# Editing a nanobody against a DUF4440 domain-containing protein

Target, a DUF4440 domain-containing protein from an Acidobacteriota bacterium: MRMTAEDVLRLHTDGFNRALQQQDYAALEEIYSERYMLVRPDGSVLNKEPVLRDLREQGLTFYRIDREAPVIRVFGSAAVLTADSKTTSSRNGKNTHAYVRLVAVYAQEGDAIRLVHFQIPMLPAGTSATPNEAP

Starting nanobody: QVQLVESGGGLVQAGDSLRLSCAASGRTSILSRMGWFRQAPGKERERVASITTSGGDTDYADSVKGRFTISRDNAKRTLYLQMNTLKPEDTAVYYCAALSLYGRRYWGQGTQVTVSS

A model of the two together, with the target as the first chain:
Amino acid sequence: MRMTAEDVLRLHTDGFNRALQQQDYAALEEIYSERYMLVRPDGSVLNKEPVLRDLREQGLTFYRIDREAPVIRVFGSAAVLTADSKTTSSRNGKNTHAYVRLVAVYAQEGDAIRLVHFQIPMLPAGTSATPNEAP
Amino acid sequence: QVQLVESGGGLVQAGDSLRLSCAASGRTSILSRMGWFRQAPGKERERVASITTSGGDTDYADSVKGRFTISRDNAKRTLYLQMNTLKPEDTAVYYCAALSLYGRRYWGQGTQVTVSS
Repeated sequence: MRMTAEDVLRLHTDGFNRALQQQDYAALEEIYSERYMLVRPDGSVLNKEPVLRDLREQGLTFYRIDREAPVIRVFGSAAVLTADSKTTSSRNGKNTHAYVRLVAVYAQEGDAIRLVHFQIPMLPAGTSATPNEAP
Repeated sequence: QVQLVESGGGLVQAGDSLRLSCAASGRTSILSRMGWFRQAPGKERERVASITTSGGDTDYADSVKGRFTISRDNAKRTLYLQMNTLKPEDTAVYYCAALSLYGRRYWGQGTQVTVSS
């Protein structure tokens, strides 16, 4: 049974991004792997539970994610997604508009495709802000 | 939760046609793709056909192109596989499958198709 780039695209856009924008935490619980790792621009690392707590309880909301045009490369049971994304997020009522480059890795775990890794590389100096906030 | 139940399998002779049905129930609105897989004795499960739930784009394994047609009735939440010009090599357990927007894959229990020569 083979993961396709289209499956990953649909999961990323219509699954993950939509769940973030709609605060659908039950969907996010299904999408994140138990082995999920977020690497932030400052080099810090968060796993699944702290990320979900941040979204659910600590004031982080992503309410617009658009214009990603992702590139997806499939390697058997894993896929690497790279995209340039415009986001609008909020932390405790303060909005941030950002243009970010992201890397996401989706992998097959049993009968599911899960988000296993998310990373926002630090952008070169003098570009748009590189927010430390990430899903 | 999504449940898939296949029907329509049976014993037929080479050259005959069969139509398989798969009834989907539960949270079917989250499905992004549905399809049919099959597994013959001693072989790995293989993809037969798939269809997207948006746009209705289809894909077929080379071995069934021109003979099998996948379709979906949105109102009835039912997936179909029309199998024409059946061959003994099509003998297998046929499984309905669905992929959700959240990455989870669901399987039916399977229905036996046996094509005698």

The target site comprised helical residues E6, D7, R10, L11, D14, G15, A27, E30 and I31, strand residues A112 and I113, and loop residues M1, R2, T4, D24 and D111. Numbering is sequential along each chain, not by an antibody scheme.

Initially, the binder's R33 in CDR1 formed salt bridges with target E6 and D7, while CDR3 lay against the helices and made backbone hydrogen bonds to D111 and I113. Framework residues F37 and W107 met target M1 and D111, respectively.

All structures and binding effects were computed, not measured. Each round edited the parent, the best design so far, and only predicted improvements were carried forward.

Round 1. As for S32G with Y102S, the binder ended up with far worse predicted binding. In the parent, S32 in CDR1 grazed target R10, and Y102 in CDR3 covered G15, A27, E30 and I31. The variant could not be placed reliably. Losing the ring may have mattered, but the edits were not separated here.

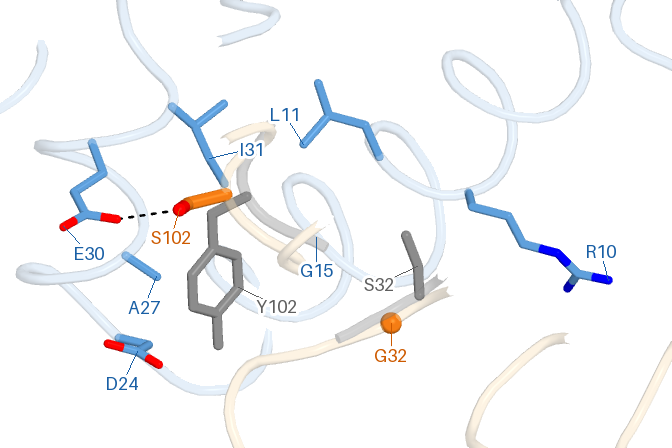
S32G and Y102S near target R10, G15, A27, E30 and I31, with old side chains gray, new ones orange and target residues blue. Only one of the repeated predictions is pictured each time, with dashes for its possible hydrogen bonds; the text goes by what most predictions agree on, which may be fewer bonds.

Round 2. Under S32G alone, predicted affinity moved sharply downward. Position 32 still grazed target R10, but binder L101, Y102 and W107 lost interactions with R10, E30 and D111, respectively, while binder T52 gained contact with R10. Glycine's flexibility may have unsettled CDR1 and its neighbours.

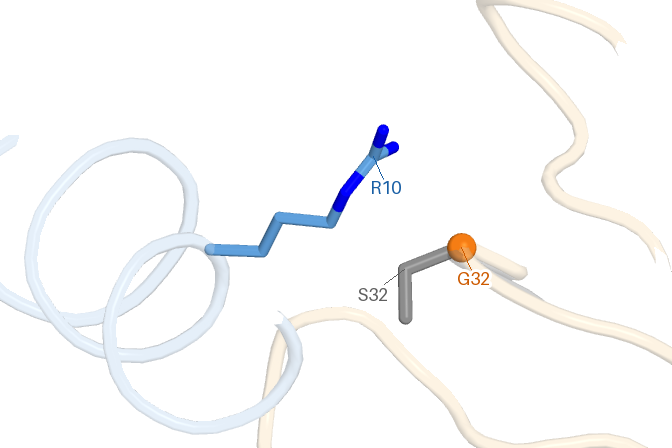
S32G beside target R10.

Round 3. The L101F and R104K changes seemed to hurt predicted binding badly. In the parent's CDR3, L101 rested on target R10 and D14, and R104 skimmed D111 and A112. No dependable pose emerged, so contacts could not explain the loss.

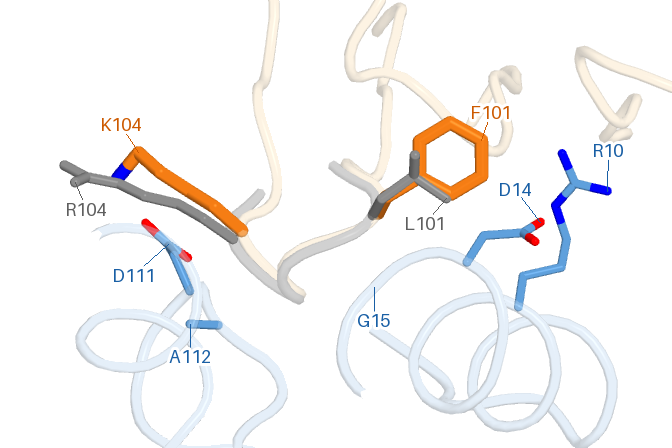
L101F and R104K with target R10, D14, D111 and A112.

Round 4. Were S32E, L99I and L101N adopted, the target was expected to be held far more weakly. Binder S32 had only brushed target R10, whereas L99 had packed against D7 and I113, and L101 against R10 and D14. The new pose was uncertain. Altered packing or an acid near an already acidic helix could have been responsible.

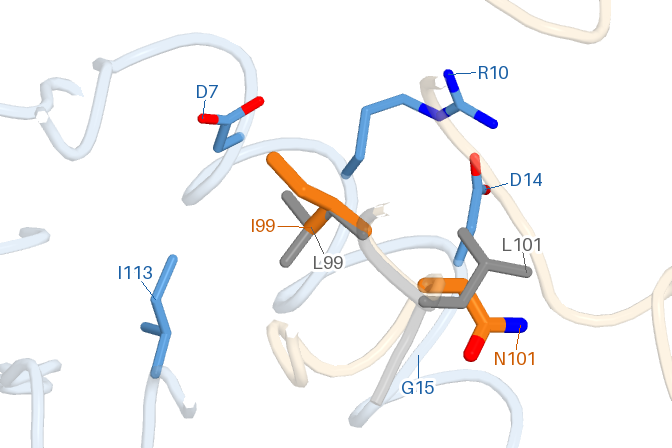
L99I and L101N laid onto the parent's pose, with target D7, R10, D14 and I113.

Round 5. As for T53M with R105M, the binder ended up binding better in the model and became the parent. In CDR2, position 53 gave up its faint contact with target R10, and S54 lost its hydrogen bond there. In CDR3, M105 kept arginine's packing on target M1 and D111 and its backbone bond to D111. An uncharged chain may have suited M1 better, though neither edit was tested alone.

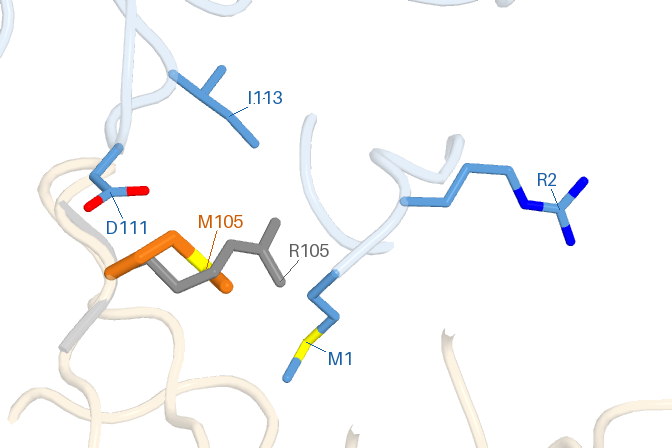
R105M with target M1, R2, D111 and I113.

Round 6. Under L101E and Y102I, computed affinity moved downward. Binder E101 put a negative charge beside target D14, and I102 kept E30 and I31 but no longer reached G15 or A27. Both repulsion and reduced coverage were plausible causes.

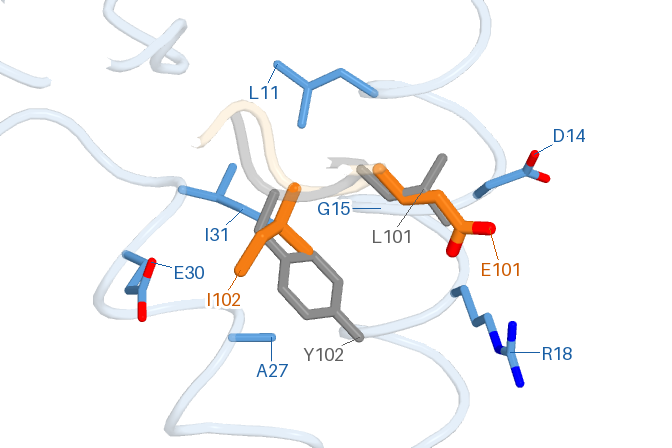
L101E and Y102I with target D14, G15, A27, E30 and I31.

Round 7. The S54N change seemed to do little to predicted binding. The longer CDR2 side chain leaned on target R10, which serine had only brushed, but binder D57 now sat near the similarly charged target E6. These effects may have cancelled.

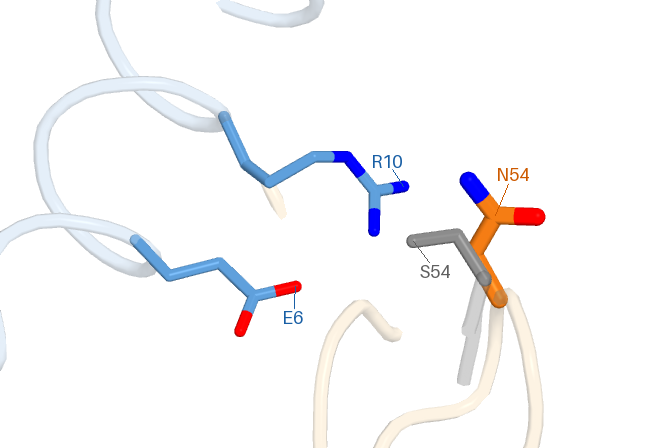
S54N beside target E6 and R10.

Round 8. With S32I adopted, the target was predicted to be held more tightly, giving a new parent. Where serine had scarcely reached target R10, isoleucine packed against D7, R10 and L11. Binder R33 also gained a hydrogen bond to target T4, although binder D57 approached E6. The branched hydrophobic chain probably filled space along the helix and steadied CDR1, consistent with glycine's poor showing.

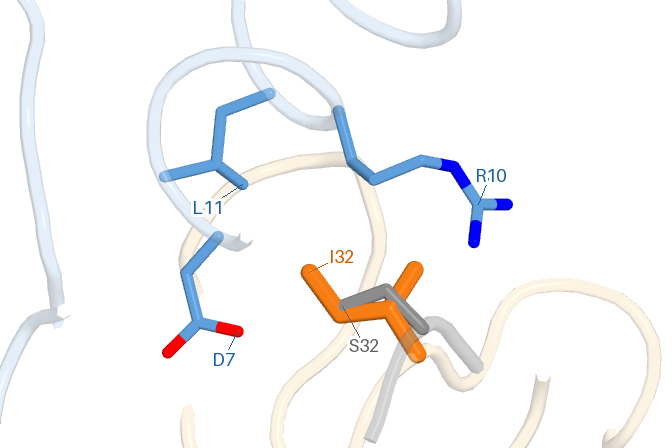
S32I with target D7, R10 and L11.

Round 9. As for T52A, S54L and G55S in CDR2, predicted binding ended up better, and all three were kept. Position 52 remained marginal to target E6, L54 settled against R10, and S55 hydrogen-bonded to E6 through backbone and side chain, where glycine had made no lasting contact. Binder R104 gained a salt bridge to target E30 as Y102 lost contact there. The hydroxyl plausibly suited E6, but its contribution was not isolated.

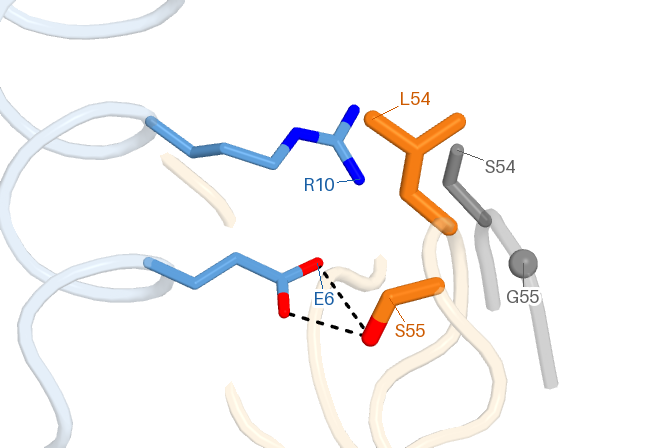
S54L and G55S beside target E6 and R10.

Round 10. Under M34A and S100Q, modelled affinity hardly moved. Position 34 in CDR1 lost a faint contact with target M1, while position 100 in CDR3 traded one with L11 for a hydrogen bond to E30. Binder Y102 regained E30, but L101 left target D14, perhaps offsetting the gains.

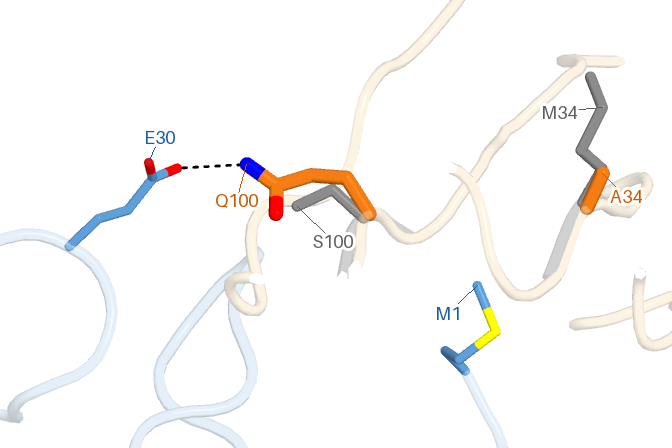
M34A and S100Q with target M1 and E30.

Round 11. The G35T, D59Y and G103Y changes seemed to hurt greatly in the prediction. In the parent, G35 in CDR1 skimmed target M1, D59 in CDR2 formed a salt bridge with R2, and G103 in CDR3 bonded to the I113 backbone. The variant had no trustworthy pose. Crowding at 103 or the removed charge may have contributed.

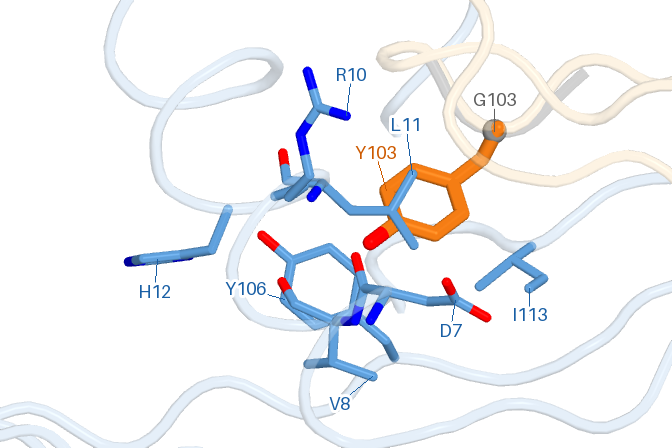
G103Y laid onto the parent's pose, with target D7, V8, L11, H12 and I113.

Round 12. Were L54A adopted, the target was expected to be held about equally tightly. Alanine gave up leucine's packing on target R10, and at target E30 the binder exchanged R104's salt bridge for Y102 packing. Neither lost interaction appeared essential.

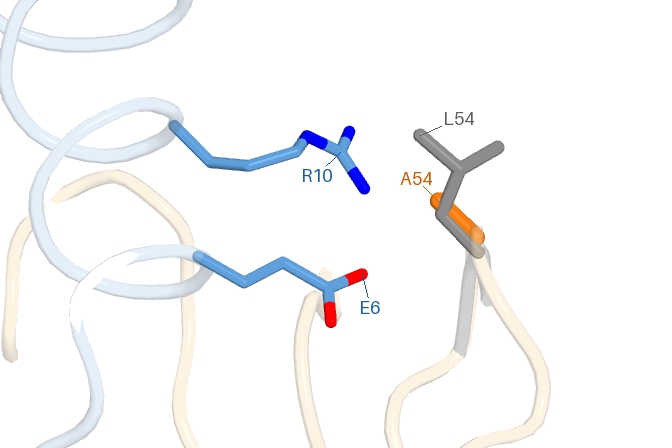
L54A beside target E6 and R10.

Round 13. As for G103A, the binder ended up with worse predicted binding. The backbone bond to target I113 survived and the new methyl met target R114, while binder R104 lost its bridge to E30. That bridge had just proved dispensable, so the cost may instead have reflected a need for glycine's small size or backbone freedom.

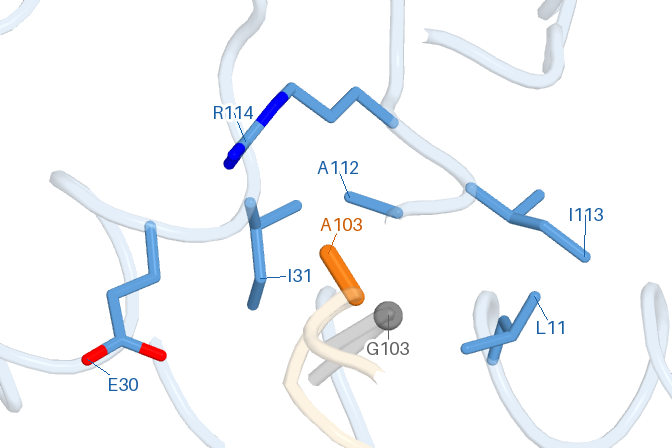
G103A with target L11, E30, I113 and R114.

Round 14. Under A52R, predicted affinity stayed roughly level. Alanine had hardly reached target E6, whereas arginine formed salt bridges with E6 and D7 and a hydrogen bond to T4. Among other shifts, however, binder I32 lost target D7 and L11, and R33 lost its bond to T4. The new interactions apparently replaced existing ones.

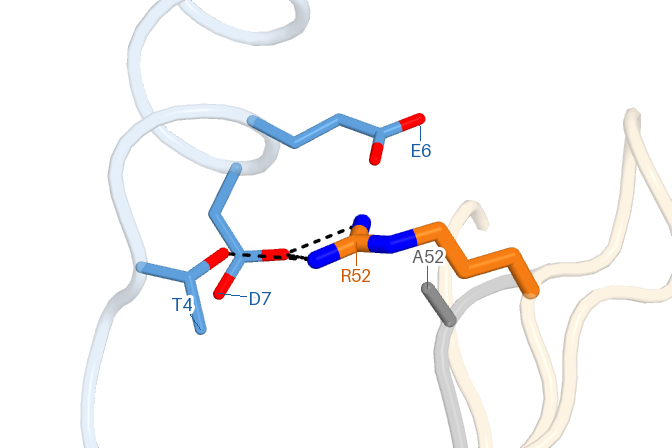
A52R with target T4, E6 and D7.

Round 15. The S50R, L54F and S100E changes seemed to hurt computed binding. Position 50 in CDR2 went from grazing target M1 to bonding with the R2 backbone, and F54 rested on R10 as leucine had. Position 100, formerly brushing target L11, brought an acid near E30. Binder D59 and R104 lost their salt bridges, so unfavourable electrostatics was a plausible cause.

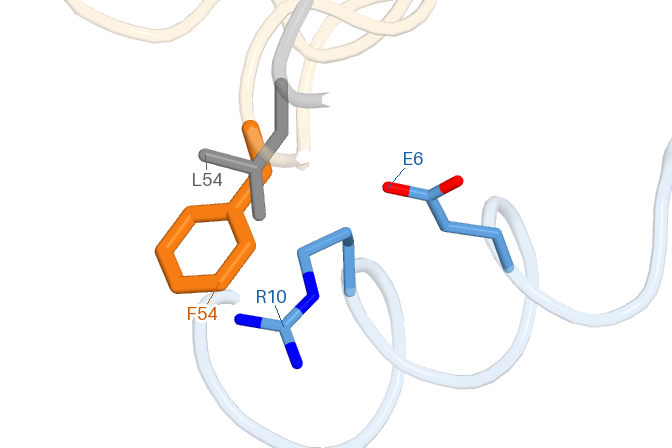
L54F beside target E6 and R10.

Round 16. Were L54S and Y102F adopted, the predicted hold on the target would be about the same. Serine gave up packing on target R10, and binder R104 lost its bridge. F102 retained target G15, A27 and I31 and added E30, suggesting that the ring mattered more than tyrosine's hydroxyl.

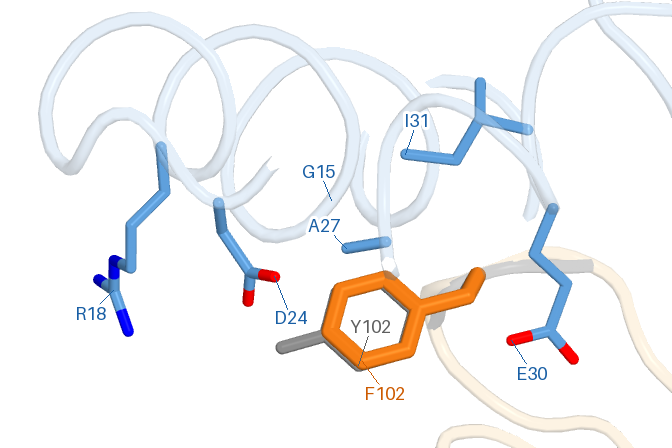
Y102F with target G15, A27, E30 and I31.

The best design was the parent from round 9, carrying S32I, T52A, T53M, S54L, G55S and R105M. It had a confidently modelled interface and was predicted to bind far better than the start.

Final nanobody: QVQLVESGGGLVQAGDSLRLSCAASGRTSILIRMGWFRQAPGKERERVASIAMLSGDTDYADSVKGRFTISRDNAKRTLYLQMNTLKPEDTAVYYCAALSLYGRMYWGQGTQVTVSS

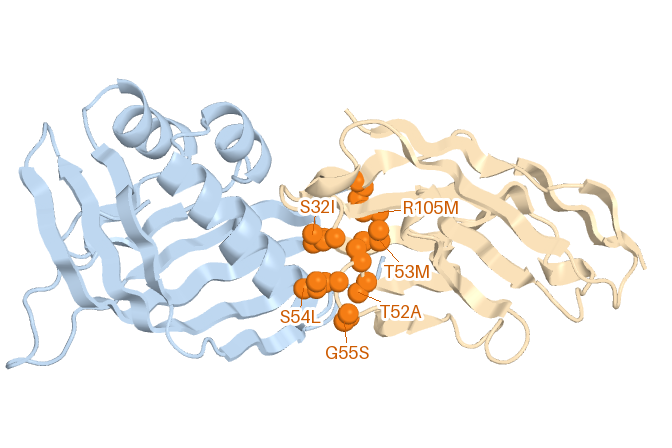
The final complex, with the target pale blue, the binder pale orange and side chains differing from the start as orange spheres.

The predictions favoured hydrophobic packing against the target's helices, most clearly from isoleucine at binder position 32, alongside leucines at 99 and 101 and an aromatic ring at 102. They favoured glycine at 103, with backbone bonds from 103 and 105 to target I113 and D111. Methionine at 105 and serine at 55, facing target M1 and E6, belonged to improved designs but arrived with other edits. Binder R33 and D59 supplied complementary charges for target D7 and R2, while F37 and W107 kept their contacts but were never varied.

Positions 52 and 54 tolerated different side chains, and extra contacts there did not by themselves improve predicted binding. The predictions argued against glycine at 32, anything larger than glycine at 103 and, less certainly, removing the ring at 102 or placing acids at 100 and 101 beside target E30 and D14.